Engineer: This site on the catalytic subunit of molybdopterin synthase, from a Verrucomicrobiota bacterium, mixes greasy side chains with charged ones and exposed backbone. How does a minibinder cover the first kind while finding partners for the rest?

The target sequence is: MNPDELLITDQPIAGAEAAPWPAGGASGAVVVFWGVVRDLEAGAKIAALDYTAFRPMAEHQFRKILAEARERWPLQRVRVVHRLGVVAVGEASLLVRVESAHRAEAFAAAQFVINELKQRLPIWKEAVM

The starting binder is: MREQFREFEKELDPEYREARLEILNKPDFTLESGLDFADLVVNIHGKDSKKYKKVLKIISDNQ

Modelled complex:
């Protein structure tokens, strides 16, 4: 069973996706990051961001990013949910949940995964005024 | 897909050319091969580049 998952959805990200439980018996830390749409984009006030993606490449890049992360840190589970379509200011477009034995690797891996996702995944955004 | 990538490869930066050609010359060229080719392109040109978007369109048109 693959412990890692990328979910790309047109629906609002449910709070249950971030639940710190149930966690595996070996897990002592769960780090949760929410990427939320702000009201300013490239110096201009906005109402929303419209997200688009190319799913086959997003899945491909996610697997590579997770493999790189697991070479560096012992991780129990990584879950990523990205919302597509029009995401209003104040709503979440991204959830990253990292589960590990101890807090140090959970924080480090979460930062790495988030940064790599934003740079490498074919997910694009356009401002909606 | 392979032939479209061979033609497009000529327009790409020479960095990583050997790696791109190795992918193109695999006996069994699959979707995964095309995605690996795209990965080399995005590492050089970035995800917002016309070259990367063209590679993704080639993949999309062949699915």
């Amino acid at each position: 069973m693959n412990p890692d998952e990328l979910l790309i959805t047109d629906q609002p990200i449910a709070g249950a996706e971030a639940a710190p439980w149930p966690a595996g018996g070996a897990s002592g830390a769960v780090v949760v990051f929410w990427g939320v749409v702000r009201d300013l984009e490239a110096g201009a006030k906005i109402a929303a961001l419209d997200y688009t993606a190319f799913r086959p490449m997003a899945e491909h890049q996610f697997r590579k990013i997770l493999a790189e992360a697991r070479e560096r840190w012992p991780l129990q589970r990584v879950r990523v949910v990205h919302r597509l379509g029009v995401v209003a200011v104040g709503e979440a477009s991204l959830l990253v949940r990292v589960e590990s034995a101890h807090r140090a690797e959970a924080f480090a891996a979460a930062q790495f995964v988030i940064n790599e996702l934003k740079q490498r995944l074919p997910i694009w955004k356009e401002a909606v005024m | 897909m392979r032939e479209q990538f061979r033609e497009f490869e000529k327009e790409l930066d020479p960095e990583y050319r050997e790696a791109r050609l190795e992918i193109l010359n695999k006996p069994d060229f699959t979707l995964e091969s095309g995605l690996d080719f795209a990965d080399l392109v995005v590492n050089i040109h970035g995800k917002d580049s016309k070259k990367y978007k063209k590679v993704l369109k080639i993949i999309s048109d062949n699915q």

Analyst: Its third helix faces the target's Met57, His60, Gln61 and Lys64, the following loop reaches the backbone around Trp124, and its fourth helix covers Phe54, Met57 and Trp124. Every structure and effect on binding here comes from computation, with no experimental measurement behind it.

Engineer: Taking that design as the current lead, does changing its Asp48 to Gln and Tyr52 to Glu impair binding?

Analyst: Yes, predicted binding is badly impaired, and no reliable pose emerges. Asp48 hydrogen-bonds to the target's Trp124, while Tyr52 grazes Met57, Pro122 and Trp124. A charge beside that greasy patch may be costly, though either change could be responsible.

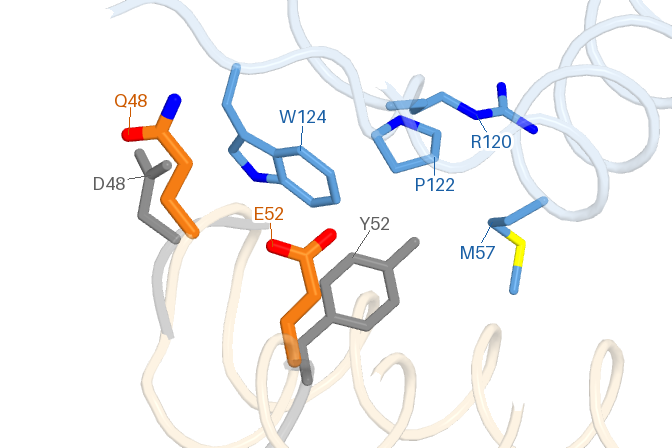
Asp48 to Gln and Tyr52 to Glu near Met57, Pro122 and Trp124, with old side chains gray, new ones orange and target residues blue. Here and below, any dashes link polar atoms that lie close in one sampled model; some don't hold up in repeat predictions, and the text doesn't count them.

Engineer: What happens with Asp36 to Ser, Lys47 to Asp and Tyr52 to Trp?

Analyst: Binding likely drops sharply, and the placement becomes uncertain. In the lead, Asp36 hydrogen-bonds to the target's His60, and Lys47 to the backbone of Lys118, Leu121 and Ile123. Aspartate cannot donate such bonds to carbonyls, making it one suspect.

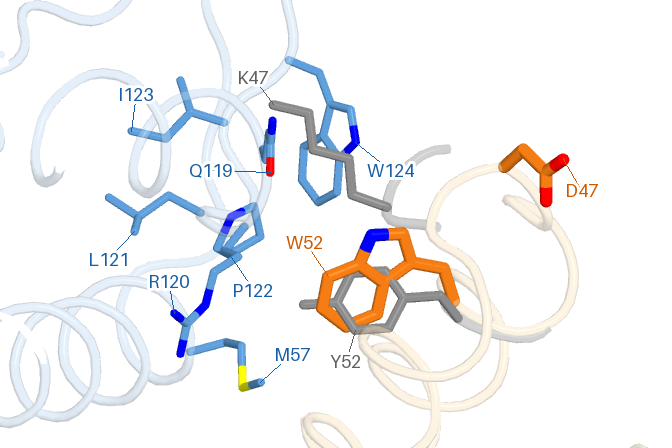
Lys47 to Asp and Tyr52 to Trp, overlaid on the earlier pose, near target Met57 and Gln119 through Trp124.

Engineer: And if we go with Leu56 to His and Ile59 to Gln?

Analyst: Modelled binding gets much weaker, with no settled pose. Leu56 rests against the target's Phe54, Met57 and Trp124, and Ile59 against Phe54. Polar replacements probably suit that surface poorly.

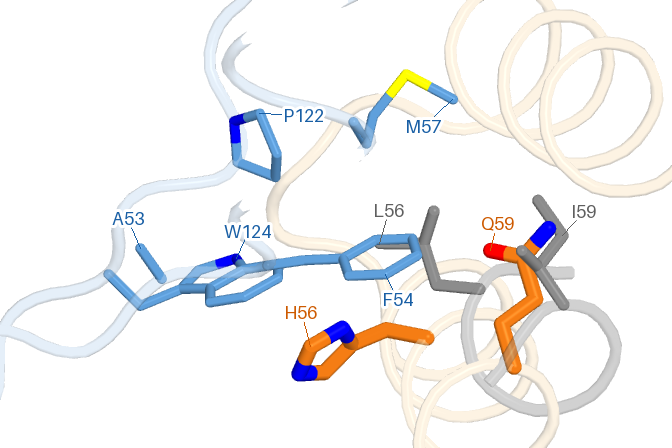
Leu56 to His and Ile59 to Gln beside target Phe54, Met57 and Trp124.

Engineer: Would Leu21 to Glu, Asp28 to Glu and Gln63 to Met be preferred over the current lead?

Analyst: No, neither design is predicted to bind better, so the lead stays. Binder positions 21 and 28 remain off the interface. Met63 picks up the target's Pro56, and the binder's Asp36 gains a salt bridge to Lys64, without net benefit.

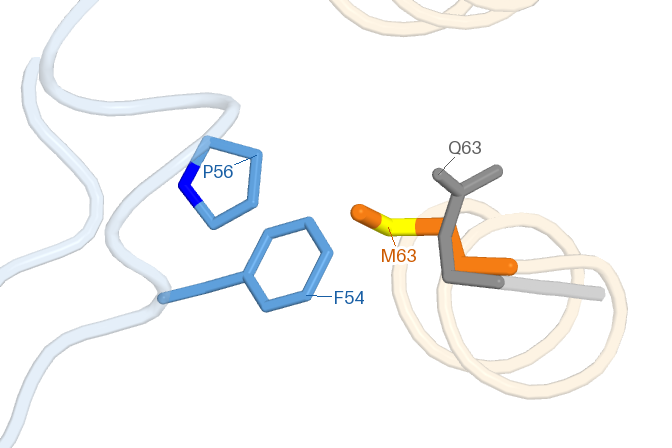
Gln63 to Met near target Phe54 and Pro56.

Engineer: How does Glu32 to Val with Leu56 to Met compare in affinity?

Analyst: It is expected to fall far short, and its pose is unreliable. Valine cannot keep Glu32's hydrogen bond to the target's His60, and flexible methionine may fit Leu56's spot less well. The effects cannot be separated.

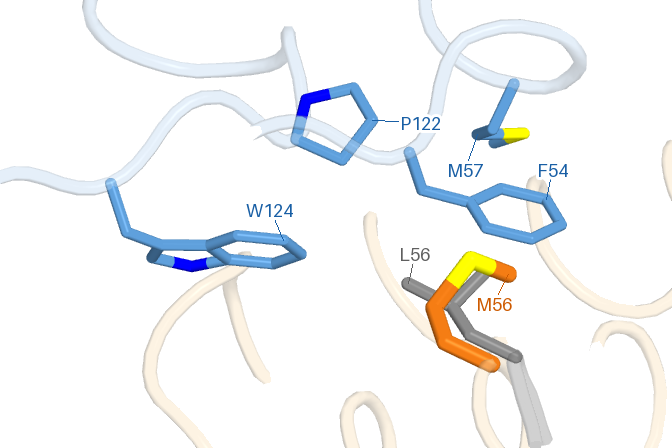
Leu56 to Met among target Phe54, Met57, Pro122 and Trp124.

Engineer: Do Glu32 to Leu, Tyr52 to Glu and Ser60 to Arg impair binding?

Analyst: Yes, severely in the prediction, leaving no trustworthy pose. Leucine cannot hydrogen-bond to the target's His60, glutamate again brings charge toward Met57, and bulky arginine replaces a small serine lying against Phe54. Any could contribute.

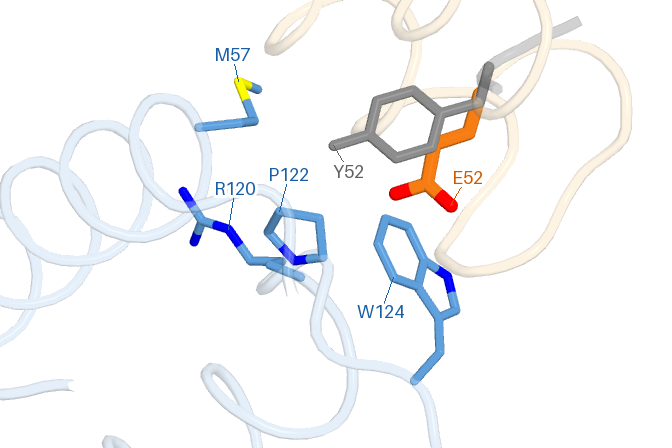
Tyr52 to Glu near target Met57, Arg120, Pro122 and Trp124.

Engineer: What happens with Asp39 to Thr and Val42 to Leu?

Analyst: Binding likely rises greatly, and this becomes the current lead. Thr39 gives up the salt bridge to the target's Lys64 but still touches it and hydrogen-bonds to Gln61. Val42 only brushes Gln61, whereas Leu42 packs against Gln61 and Arg120, and the binder's Tyr52 settles onto Met57. Fuller packing plausibly outweighs the lost charge pair.

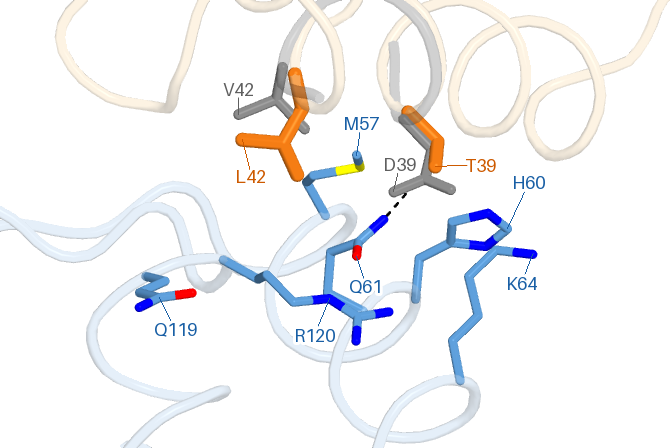
Asp39 to Thr and Val42 to Leu beside target Gln61, Lys64 and Arg120.

Engineer: Suppose the next step is Glu32 to Trp and Ala38 to Tyr?

Analyst: Predicted binding weakens greatly, with no dependable pose. In this lead, Glu32 forms a salt bridge with the target's Arg63, and Ala38 sits against Met57. Tryptophan removes the charge, and tyrosine may not fit.

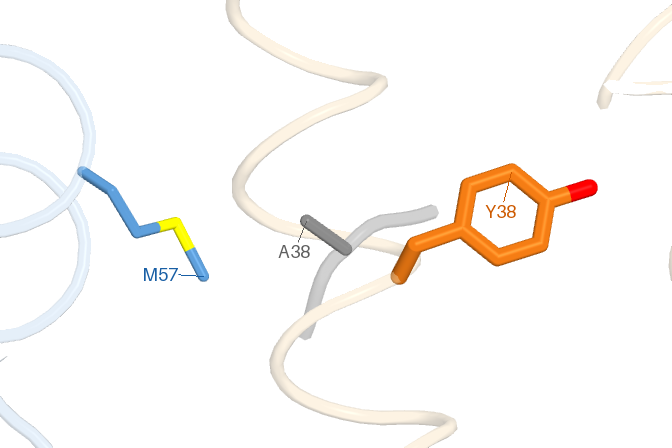
Ala38 to Tyr, overlaid on the earlier pose, beside target Met57.

Engineer: Would Phe5 to Leu, Asp36 to Asn and Gln63 to Met be preferred?

Analyst: Yes, it is computed to bind better and becomes the current lead. Position 5 stays off the interface, Asn36 keeps the hydrogen bond to the target's His60, and Met63 now covers both Phe54 and Pro56. That packing may help, but Met63 also appears in the earlier neutral step, so credit is uncertain.

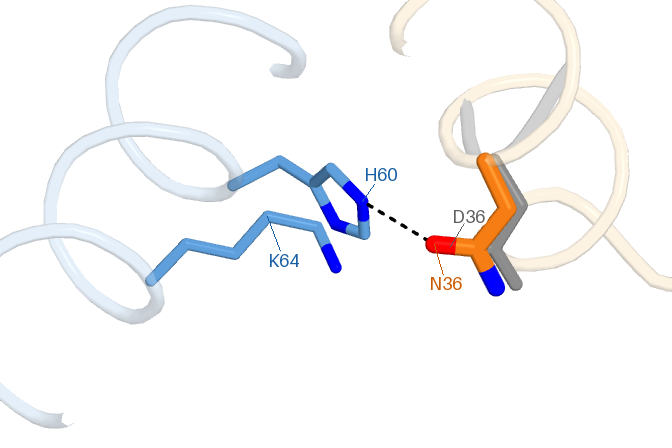
Asp36 to Asn near target His60 and Lys64.

Engineer: How does Leu56 to Tyr with Ser60 to Ile compare?

Analyst: Its predicted affinity falls far below the lead's, and it finds no clear pose. Both original residues lie against the target's Phe54, so larger replacements may crowd it.

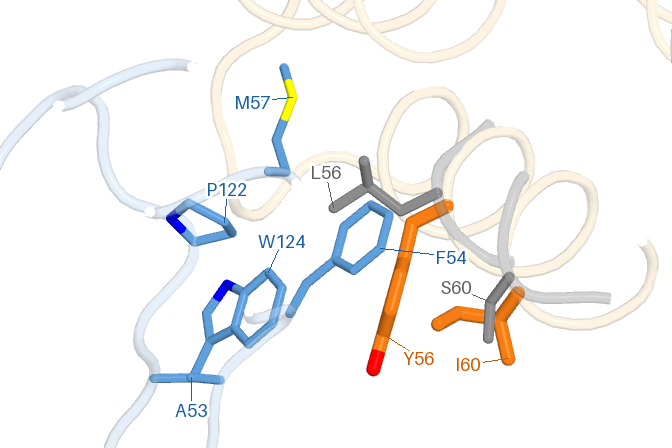
Leu56 to Tyr and Ser60 to Ile near target Phe54, Met57 and Trp124.

Engineer: Do His45 to Tyr and Tyr52 to Phe impair binding?

Analyst: No, predicted binding improves, making this the current lead. Position 45 has no lasting target contact either way. Phe52 extends tyrosine's packing on the target's Met57 to Pro122 and Trp124, perhaps because no hydroxyl needs accommodating. The binder's Leu56 also reaches Pro122, and Glu32 engages His60 and Arg63.

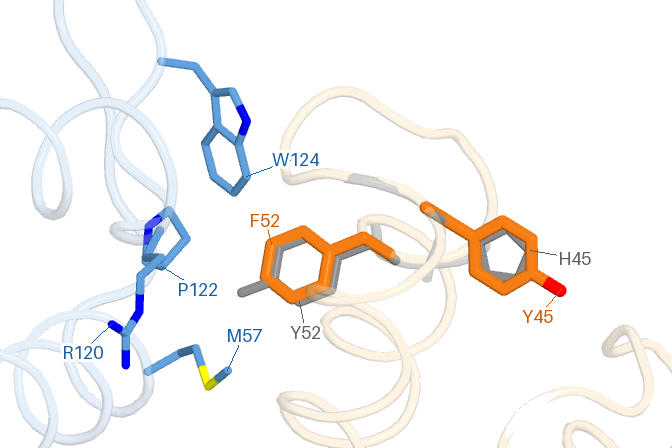
His45 to Tyr and Tyr52 to Phe, with target Met57, Pro122 and Trp124.

Engineer: What happens with Glu32 to Asn and Phe52 to Tyr?

Analyst: Binding likely goes down. Asn32 still hydrogen-bonds to the target's His60 but loses the Arg63 salt bridge, and Tyr52 packs only against Met57. The binder's Lys47 gains packing on Trp124 but lets go of Leu121, and Leu56 leaves Pro122.

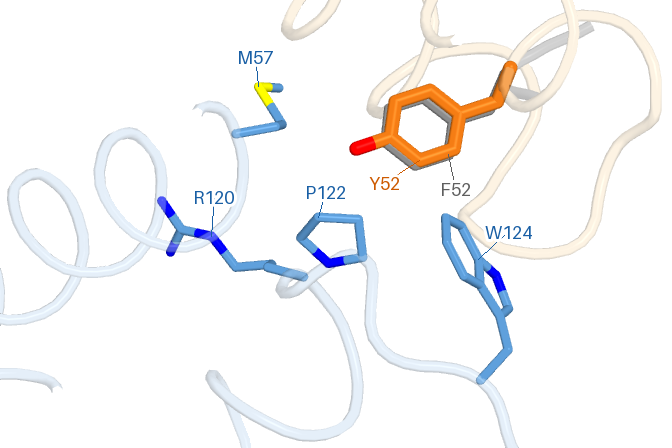
Phe52 to Tyr near target Met57, Pro122 and Trp124.

Engineer: What if we go with Ala38 to Val and Lys47 to His?

Analyst: Modelled binding gets far weaker, and the pose is undetermined. Valine may crowd the target's Met57, while histidine lacks the reach and ammonium group that suit lysine to the backbone of Lys118, Leu121 and Ile123.

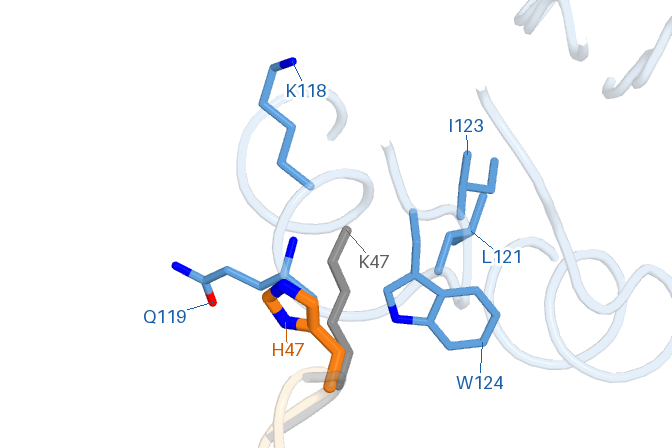
Lys47 to His, overlaid on the earlier pose, near target Lys118, Leu121, Ile123 and Trp124.

Engineer: Would Glu32 to Ser, Asp48 to Tyr and Ile59 to Leu be preferred?

Analyst: No, the lead is predicted to bind much better. Ser32 loses the target's His60 and Arg63, Tyr48 trades a hydrogen bond to Trp124 for packing, and Leu59 only skims Phe54. The interface seems to loosen in several places together.

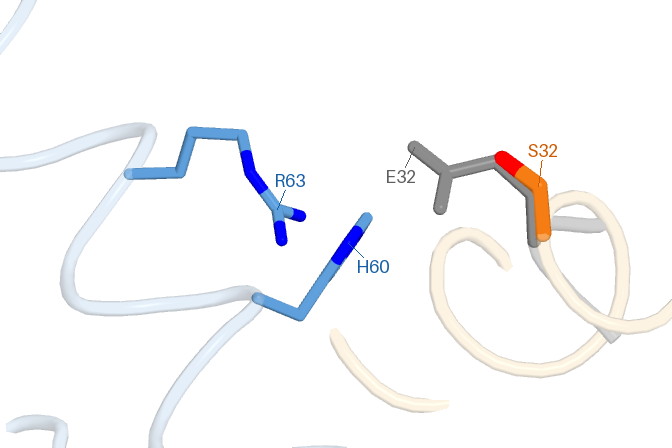
Glu32 to Ser near target His60 and Arg63.

Engineer: How does Phe52 to Leu with Leu56 to Phe compare?

Analyst: It falls short in predicted affinity. Phe56 keeps leucine's partners, but Leu52 loses the target's Met57, Pro122 and Trp124. Although the binder's Leu42 now touches Met57, the ring appears more useful at position 52.

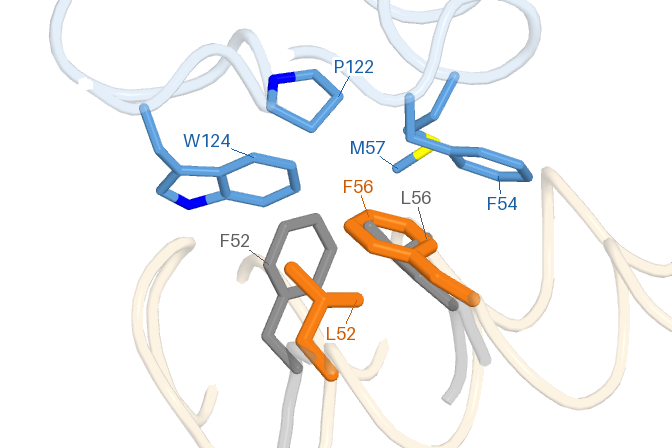
Phe52 to Leu and Leu56 to Phe against target Phe54, Met57, Pro122 and Trp124.

Engineer: Do Leu42 to Ile and Met63 to Leu impair binding?

Analyst: Yes, the computed loss is large. Ile42 keeps the target's Arg120 but loses Gln61, and Leu63 keeps Phe54 but loses Pro56. The binder's Lys47 also releases Leu121, and Leu56 releases Pro122. Shape evidently matters even among similarly greasy residues.

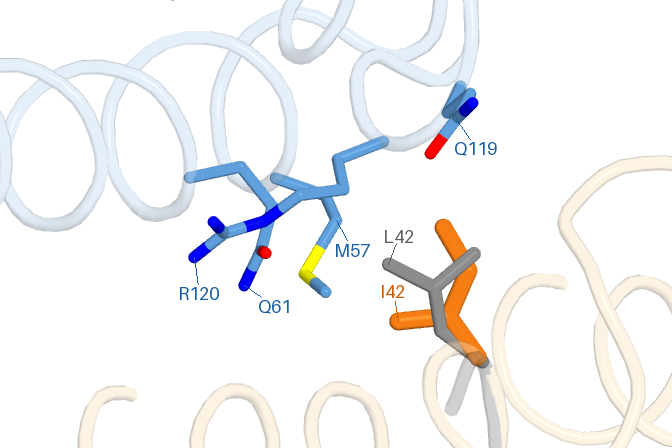
Leu42 to Ile near target Gln61 and Arg120.

Engineer: What happens with Thr39 to Asp, Asp48 to Asn and Phe52 to Tyr?

Analyst: Binding likely declines. Asp39 restores the salt bridge to the target's Lys64 and adds a hydrogen bond to His60. However, Asn48 loses the bond to Trp124, Tyr52 retreats to Met57, and Leu42 slips off Gln61. The polar gains apparently fail to compensate.

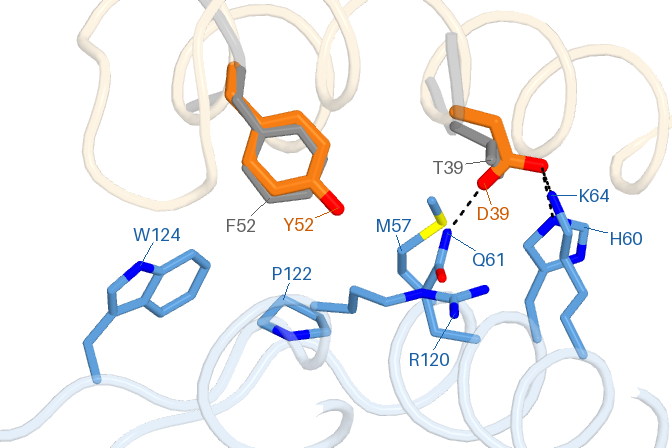
Thr39 to Asp and Phe52 to Tyr near target Met57, His60, Gln61, Lys64 and Trp124.

Engineer: Which design comes out best overall?

Analyst: The one carrying Phe5 to Leu, Asp36 to Asn, Asp39 to Thr, Val42 to Leu, His45 to Tyr, Tyr52 to Phe and Gln63 to Met. It is predicted to bind far better than the start, with a confidently modelled interface.

Its sequence is: MREQLREFEKELDPEYREARLEILNKPDFTLESGLNFATLVLNIYGKDSKKFKKVLKIISDNM

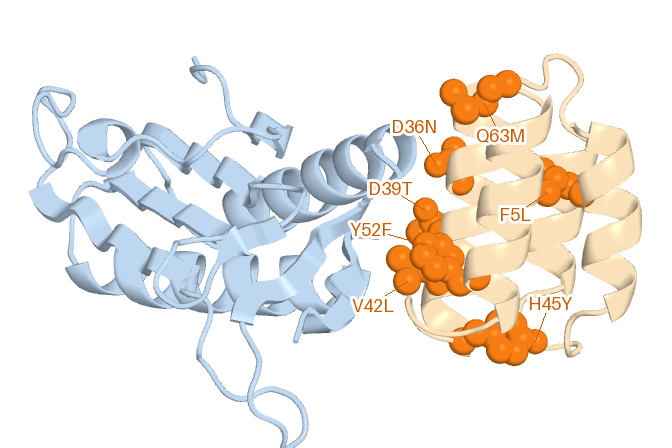
The final complex, with the target pale blue, the binder pale orange and side chains differing from the start as orange spheres.

Engineer: So what does this target want from a binder?

Analyst: The predictions favor closely fitted nonpolar cover over the target's Phe54, Pro56, Met57, Pro122 and Trp124, supplied by the binder's Leu35, Ala38, Phe52, Leu56, Ile59 and Met63, with Leu42 against Gln61 and Arg120. Around that, they favor Lys47 bonding to exposed backbone, Asp48 to Trp124, Glu32 to His60 and Arg63, and neutral Asn36 and Thr39 to His60 and Gln61. A salt bridge to Lys64 appears dispensable.

Because the changes come in groups, the cautions are inferences. The predictions disfavor charge or polarity at binder positions 52, 56 and 59, extra bulk at 38, 56 and 60, reshaping Leu42 or Met63, and replacing Glu32, Lys47 or Asp48.